The binder covers a patch of its target where a helix lies beside strands and loops, with nonpolar side chains in the middle and charged ones, mostly acidic, around them. The target is 2-amino-4-hydroxy-6-hydroxymethyldihydropteridine pyrophosphokinase from Prevotellaceae, and the binder is a 64-residue minibinder that meets it with two helices. Every structure and outcome here is computed, so each effect on binding is a model's estimate rather than a measurement.

Target sequence: MFDKTKLVVAFGSNFEPKINIAKAKQRLSSAFETIKFSSEIWTDPINIKSEKFINCIAIAETSSDLNSVLHNLKEIEDECGNTIQKRKSGKVTMDVDILKYGDVIMHEDDWKRQYIIQLLKELNINIK

Starting binder: SREALRRLLAKMERLHDSNTSAAERLIAAGGEGQRRPRRMIEVQQKVAAYLAEKIREAREELAR

A model of the two together, with the target as the first chain:
């Protein structure tokens, strides 16, 4: 418990997505020492009319507490230029969400989506 | 060992309090109405709930 915690994050972009995904990967690699990325895949937007997304999943380990992790992820979204105004126009420069923090699983409904299942298999990540 | 369990319990209690305090600060700042703070609150509260259960289990074990 007081060593390292496994972290699984999903991230995606539909606005300059190749540039923003590459930027997010660089920042995630700087924030976490042991990190692995899935393939990047194109997906259709859900619930919004917009350009296609590139999505990717990362698995990492961290000795940082949750609040420090959340701060780093927020900074990555901000550095990619994520704003409320862009989101209202259907532009998502970068969304970074925690799927798993240690034994705690987030967004369980998202784990049912086909691309999430595919990318988790690439990284040999078990849901439970 | 019981000593290792006591150290773990103390750490879990500190982390539980840290996560609940952080979520409360974001809620007080109106964060539930914004996507990013709302996601942060959700993660903090879910991790805190997990810790509360593990704290209960550890306290029961130490009381035996």
């Amino acid at each position: 418990m007081f060593d390292k915690t496994k972290l699984v994050v999903a991230f995606g972009s539909n606005f300059e997505p190749k540039i923003n995904i590459a930027k997010a990967k660089q920042r995630l690699s700087s924030a976490f020492e042991t990190i692995k990325f899935s393939s990047e895949i194109w997906t259709d937007p859900i619930n919004i009319k917009s350009e296609k997304f590139i999505n990717c999943i990362a698995i990492a380990e961290t000795s940082s507490d949750l609040n420090s992790v959340l701060h780093n992820l927020k900074e990555i979204e901000d550095e990619c230029g994520n704003t409320i105004q862009k989101r209202k126009s259907g532009k998502v420069t970068m969304d970074v969400d925690i799927l798993k923090y240690g034994d705690v699983i987030m967004h369980e409904d998202d784990w049912k989506r086909q691309y999430i299942i595919q990318l988790l298999k690439e990284l040999n990540i078990n849901i439970k | 060992s019981r000593e290792a369990l006591r150290r773990l319990l103390a750490k879990m209690e500190r982390l539980h309090d840290s996560n609940t305090s952080a979520a409360e600060r974001l809620i007080a700042a109106g964060g539930e109405g914004q996507r990013r703070p709302r996601r942060m609150i959700e993660v903090q509260q879910k991790v805190a709930a997990y810790l509360a259960e593990k704290i209960r289990e550890a306290r029961e074990e130490l009381a035996r």

Each candidate makes one edit to the incumbent, the best design so far, and is compared with it. The starting binder is the first incumbent. Edits are always in the binder; residues 1 and 2, and all those numbered 65 or higher, belong to the target.

On the binder's first helix, K11 hydrogen-bonds to the backbone of target M1 and rests against F2. What does K11L do?

Result: A large predicted loss. The model cannot place this candidate reliably, so its contacts are unknown. Leucine has no amino group to donate the hydrogen bond, which may be the reason.

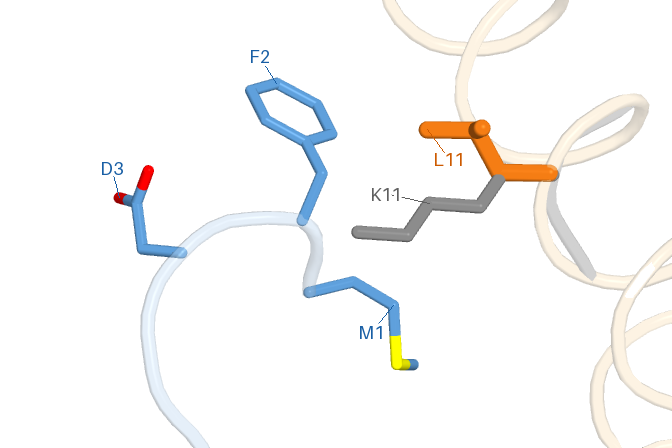
K11L laid onto the incumbent's pose near target M1 and F2, with the old side chain gray, the new one orange and target residues blue. Each close-up shows one of several predicted models, with close polar atoms joined by dashes; the text goes by what most predictions agree on, which may be fewer bonds.

V43, on the second helix, sits against the target's nonpolar L66, L70 and M106. How does V43L fare?

Result: It comes out behind in the prediction, with no dependable pose. Leucine is just as nonpolar but longer, and perhaps does not fit the way this incumbent sits.

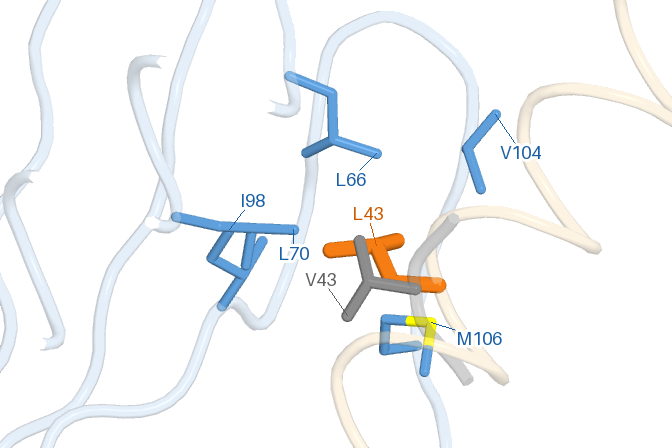
V43L beside target L66, L70, I98, V104 and M106.

Farther along that helix, Y50 lies against target D103 and V104 and hydrogen-bonds to D103. What follows from Y50D?

Result: Computed binding goes down sharply, and the placement is uncertain. Aspartate gives up the ring's broad surface and probably brings a negative charge close to the acidic D103.

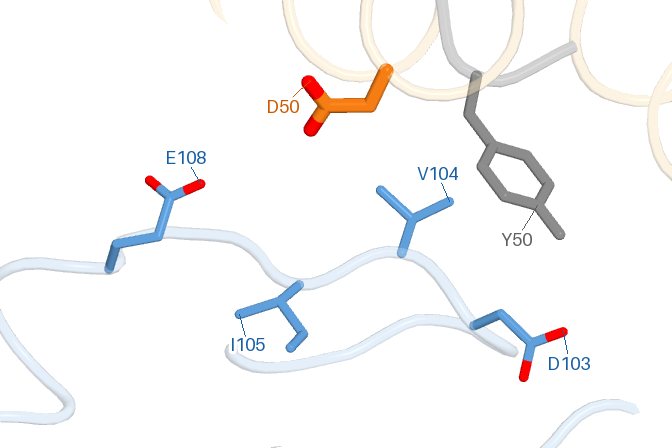
Y50D with target D103, V104, I105 and E108.

The second helix's R39 forms salt bridges with target E77 and D97, leans on D97 and hydrogen-bonds to the backbone of V96. What is the effect of R39K?

Result: The candidate scores below the incumbent and has no trustworthy pose. Lysine keeps the charge, but its amino group probably cannot reach as many partners as arginine's wide guanidinium group.

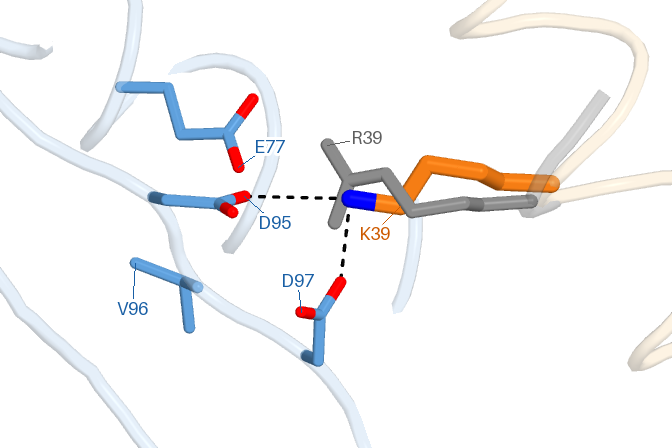
R39K near target E77, D95, V96 and D97.

A22, on the first helix, only grazes target N67. Where does A22I stand?

Result: It is expected to be a much weaker binder, and the model settles on no pose. So faint a contact explains little, though a bulky, branched side chain may crowd N67 or the binder's own helices.

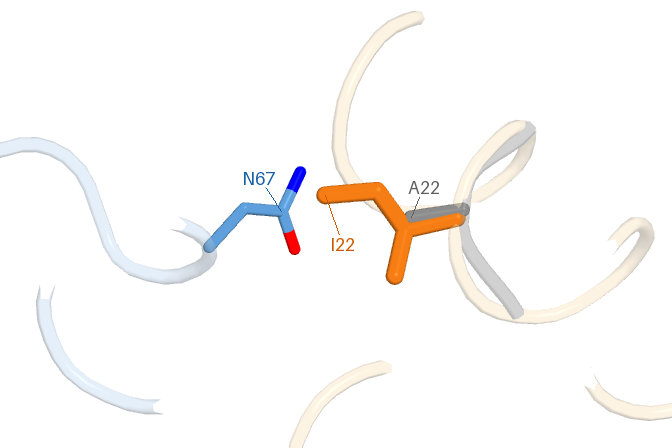
A22I laid onto the incumbent's pose next to target N67.

Early in the first helix, L8 rests on target M1. What happens with L8F?

Result: A predicted loss, with the binder's position left in doubt. The rigid ring may be harder to accommodate here than leucine.

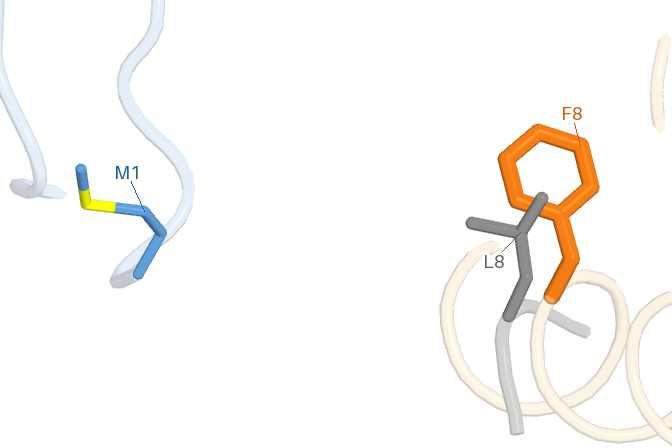
L8F beside target M1.

Binder R39 reaches target E77, D97 and the backbone of V96. How does R39T compare?

Result: It falls far behind in the prediction and cannot be placed with confidence. Threonine lacks both the charge and the length, which would explain why it fares worse than lysine.

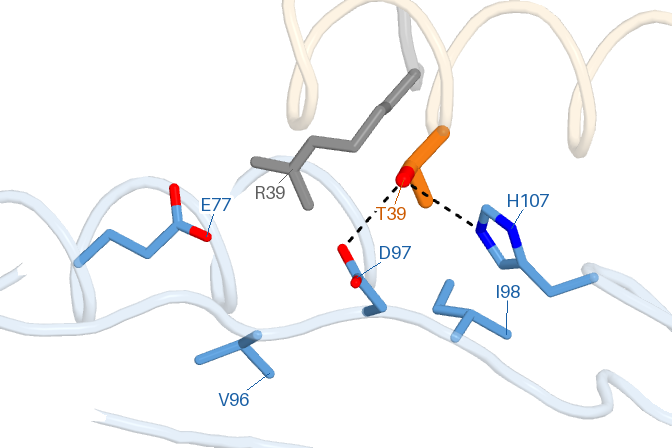
R39T with target E77, V96, D97, I98 and H107.

R35, early in the second helix, forms salt bridges with target D95 and D97 and lies against D95 and the like-charged R87. What does R35F bring?

Result: Computed binding drops steeply, and no reliable pose emerges. Phenylalanine would remove any repulsion from R87, but pairing with the aspartates seems to matter more.

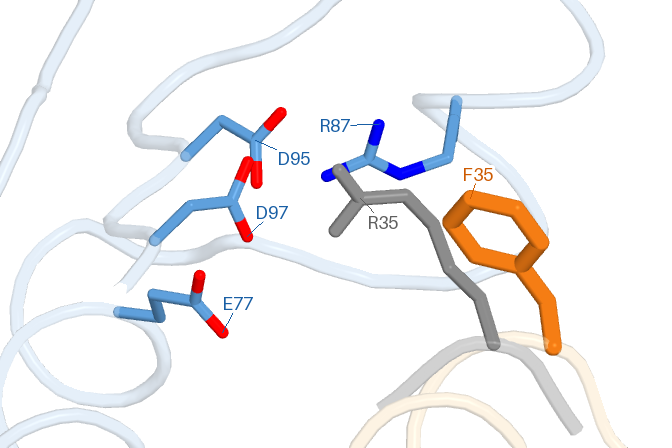
R35F near target E77, R87, D95 and D97.

Binder V43 faces target L66, L70 and M106. What is the outcome of V43E?

Result: A large predicted loss, without a dependable structure. A carboxylate among these nonpolar side chains would probably shed its water and find nothing to pair with.

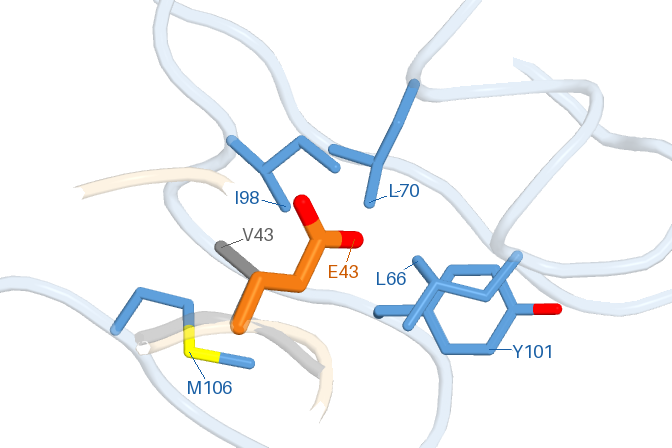
V43E laid onto the incumbent's pose among target L66, L70, I98 and M106.

Binder Y50 covers target D103 and V104, with a hydrogen bond to D103. How does Y50K do?

Result: It scores far below the incumbent, and its pose is unresolved. Lysine could in principle pair with D103, so the loss of either charge suggests that the missing ring matters more.

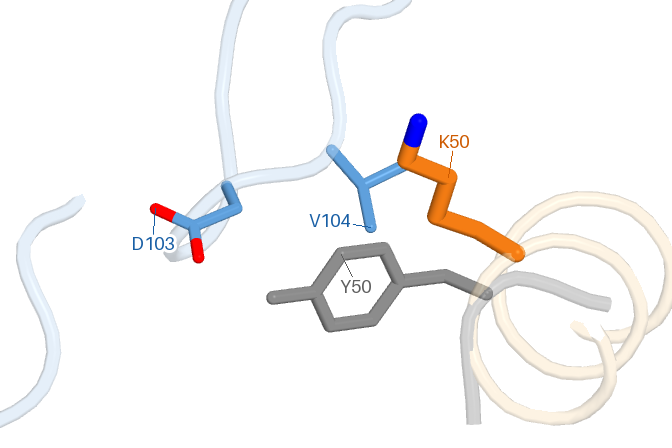
Y50K beside target D103 and V104.

Binder R35 pairs with target D95 and D97, close to R87. What comes of R35M?

Result: This candidate is expected to be a far weaker binder and gets no reliable placement. Methionine is long and flexible but, like phenylalanine, uncharged, which points to the salt bridges as what is missed.

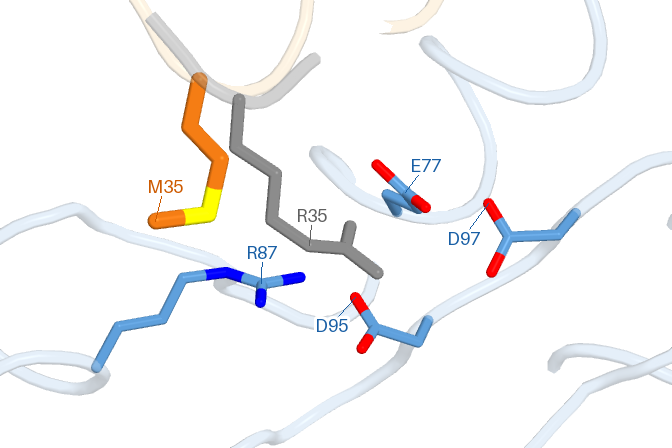
R35M with target E77, R87, D95 and D97.

M40, on the second helix, lies against L70 on the target's helix. What does M40E change?

Result: A large predicted gain, and this candidate becomes the incumbent. E40 still lies against L70. Binder R36 gains hydrogen bonds to the backbone of target L70 and V96, touches L73, and is no longer close to the like-charged K74. Binder L8 and M12 lose their contact with target M1.

E40 shows no salt bridge, so its own contacts do not explain the gain. Its negative charge may ease the crowding of positive groups around binder R36 and target K74, letting the arginine settle.

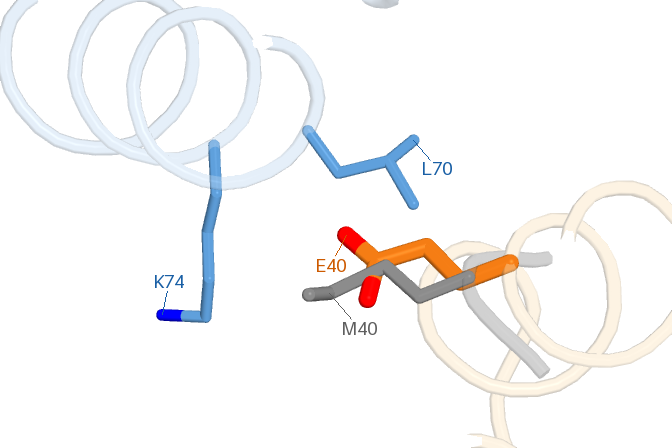
M40E next to target L70 and K74.

In the incumbent carrying M40E, V43 still meets target L66, L70 and M106. How does V43L fare here?

Result: It comes out ahead in the prediction, so V43L joins M40E in the incumbent. L43 keeps L66 and M106 and trades L70 for I98, on a target strand. Binder L15 now touches target D65. Binder R36 gains a salt bridge with D95 and nears R87, while leaving L73 and the L70 backbone, and binder R35 stops leaning on D95.

The same edit was a predicted loss in the starting binder. M40E presumably seats the helix so that a longer nonpolar side chain can reach I98. An edit's value can depend on its neighbours.

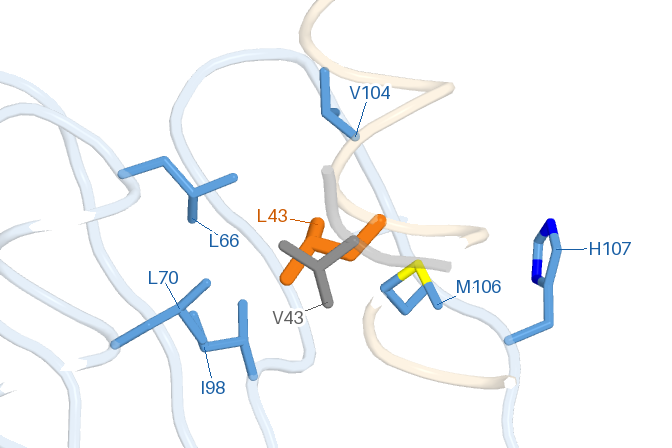
V43L among target L66, L70, I98, V104 and M106.

Binder L8 now rests on target F2. What is the effect of L8M?

Result: Computed binding is about unchanged, and the incumbent keeps L8. M8 makes no lasting contact with the target. Binder R39 also loses its hydrogen bond to the H107 backbone, and Y50 its contact with M1. These contacts seem to add little, so the earlier loss with phenylalanine more likely reflects the ring's bulk than a need for leucine.

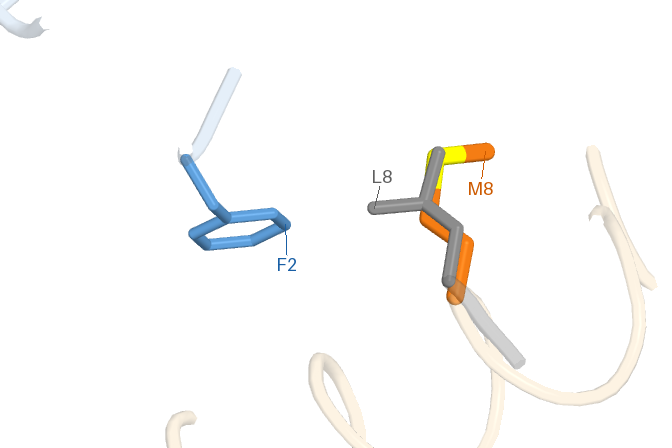
L8M beside target F2.

In this incumbent, Y50 touches target M1, D103 and V104 and hydrogen-bonds to D103. Where does Y50E stand?

Result: It scores far below the incumbent, with no credible pose. Glutamate reaches farther than aspartate but likewise puts an acid near D103. As with aspartate and lysine, losing the ring is the likely common cause.

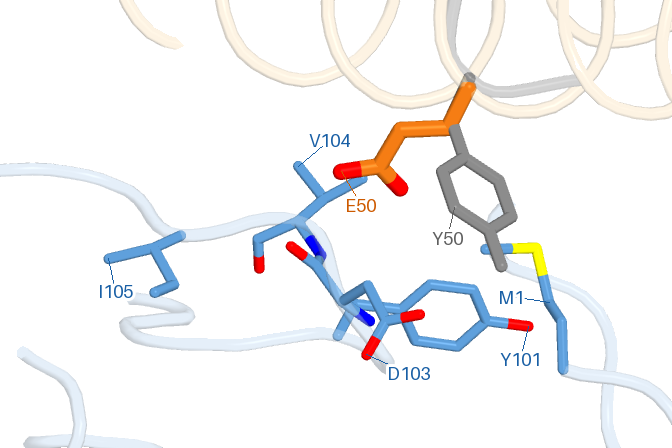
Y50E laid onto the incumbent's pose near target M1, D103 and V104.

Binder R39 now forms salt bridges with target D97 and E108, hydrogen-bonds to the backbone of I98 and H107, and lies along D97 and M106. What does R39F do?

Result: A large predicted loss. F39 fits against D97, I98 and M106 but makes no salt bridges or hydrogen bonds. Binder R35 gains contacts with E77 and D95. Binder R36 regains the L70 backbone and moves away from R87 but loses its salt bridge with D95, and L15 leaves D65. Nonpolar contact apparently cannot replace arginine's polar network, in keeping with the lysine and threonine results.

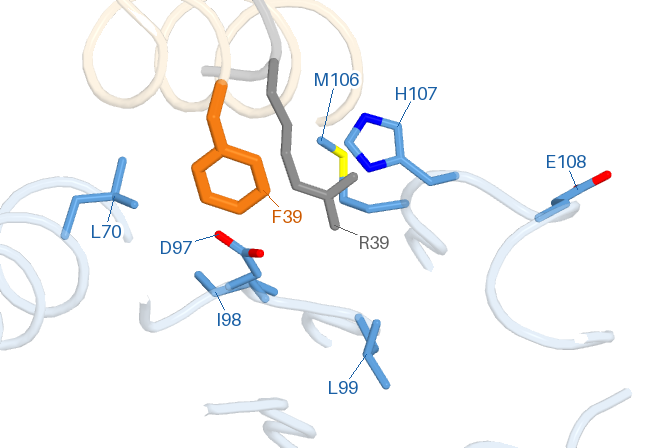
R39F with target D97, I98, M106, H107 and E108.

The second helix's R36 forms salt bridges with target E77, D95 and D97, near the like-charged R87. What follows from R36W?

Result: Computed binding goes down by a wide margin. W36 simply rests against K74. Binder R39 comes to touch H107 and K46 to touch M106, but R39 loses its hydrogen bond to the I98 backbone, M12 leaves F2 and L15 leaves D65. The likely cost is that the acidic cluster loses a positive partner, with shifts spreading across both helices.

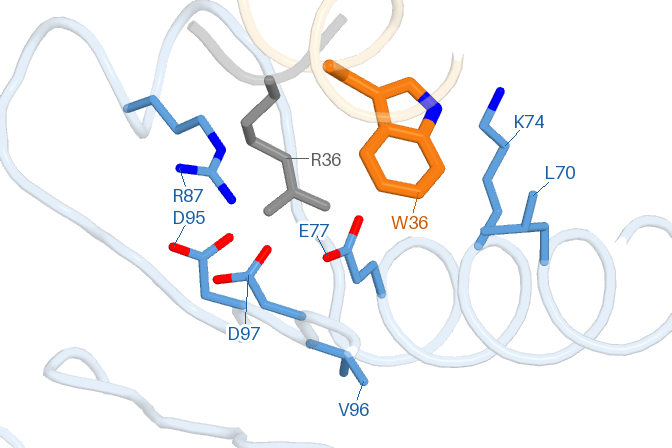
R36W near target K74, E77, R87, D95 and D97.

V47, a turn beyond L43 on the binder, nestles against target L66 and V104. How does V47D compare?

Result: It is expected to be a much weaker binder, and the model finds no convincing pose. As with glutamate at position 43, the edit probably forces a charge onto a nonpolar surface.

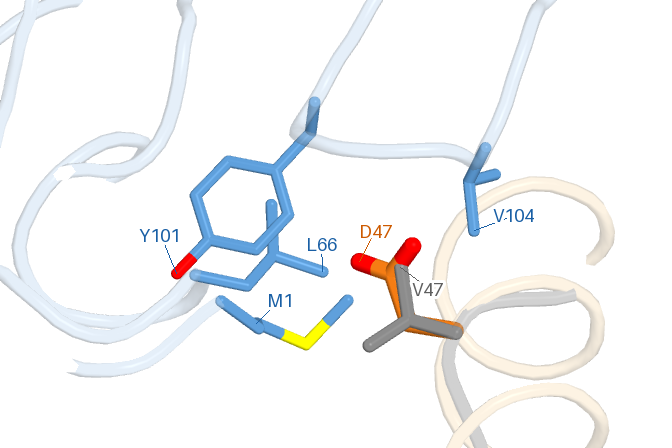
V47D laid onto the incumbent's pose beside target L66 and V104.

Binder A22 just brushes target N67. What happens with A22S?

Result: It comes out about level in the prediction, and the incumbent keeps A22. S22 hydrogen-bonds to N67, but that bond may only replace one to water. Together with the isoleucine result, this suggests that small size matters more here than polarity.

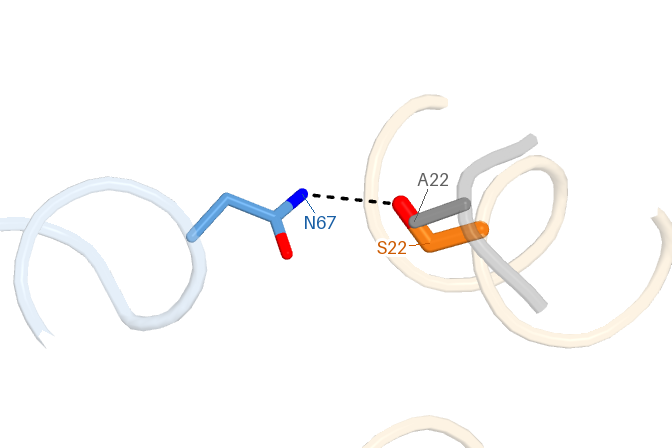
A22S next to target N67.

The best design overall carries M40E/L43 in place of the starting methionine and valine, that is, the edits M40E/V43L. It is expected to be a much stronger binder than the start, and its interface is predicted with confidence.

Final binder: SREALRRLLAKMERLHDSNTSAAERLIAAGGEGQRRPRREIELQQKVAAYLAEKIREAREELAR

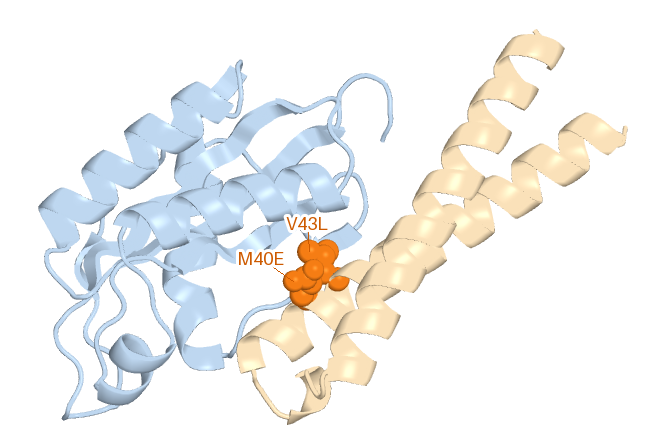
The whole final complex, with the target pale blue, the binder pale orange and the side chains changed by M40E/V43L as orange spheres.

The predictions favor a binder whose second helix matches the target's chemistry along its length. At one end, the acidic E77, D95, D97 and E108 call for arginines at binder positions 35, 36 and 39. Uncharged replacements bring large predicted losses at each, and even lysine falls short at 39. Beside them, glutamate is favored over methionine at 40.

In the middle, target L66, I98, V104 and M106 call for nonpolar side chains: valine at 47 and, once E40 is present, leucine at 43. Acids at either position are strongly disfavored. At the far end, the predictions favor tyrosine at 50, over D103 and V104, against every charged residue tried. Binder S18 and Q44 hydrogen-bond to target N67, and K46 to the I105 backbone, though no candidate tests them.

On the first helix, the predictions favor a small residue at 22 and leucine or methionine over phenylalanine at 8. They also favor lysine over leucine at 11, beside target F2, although that comparison was made only in the starting binder.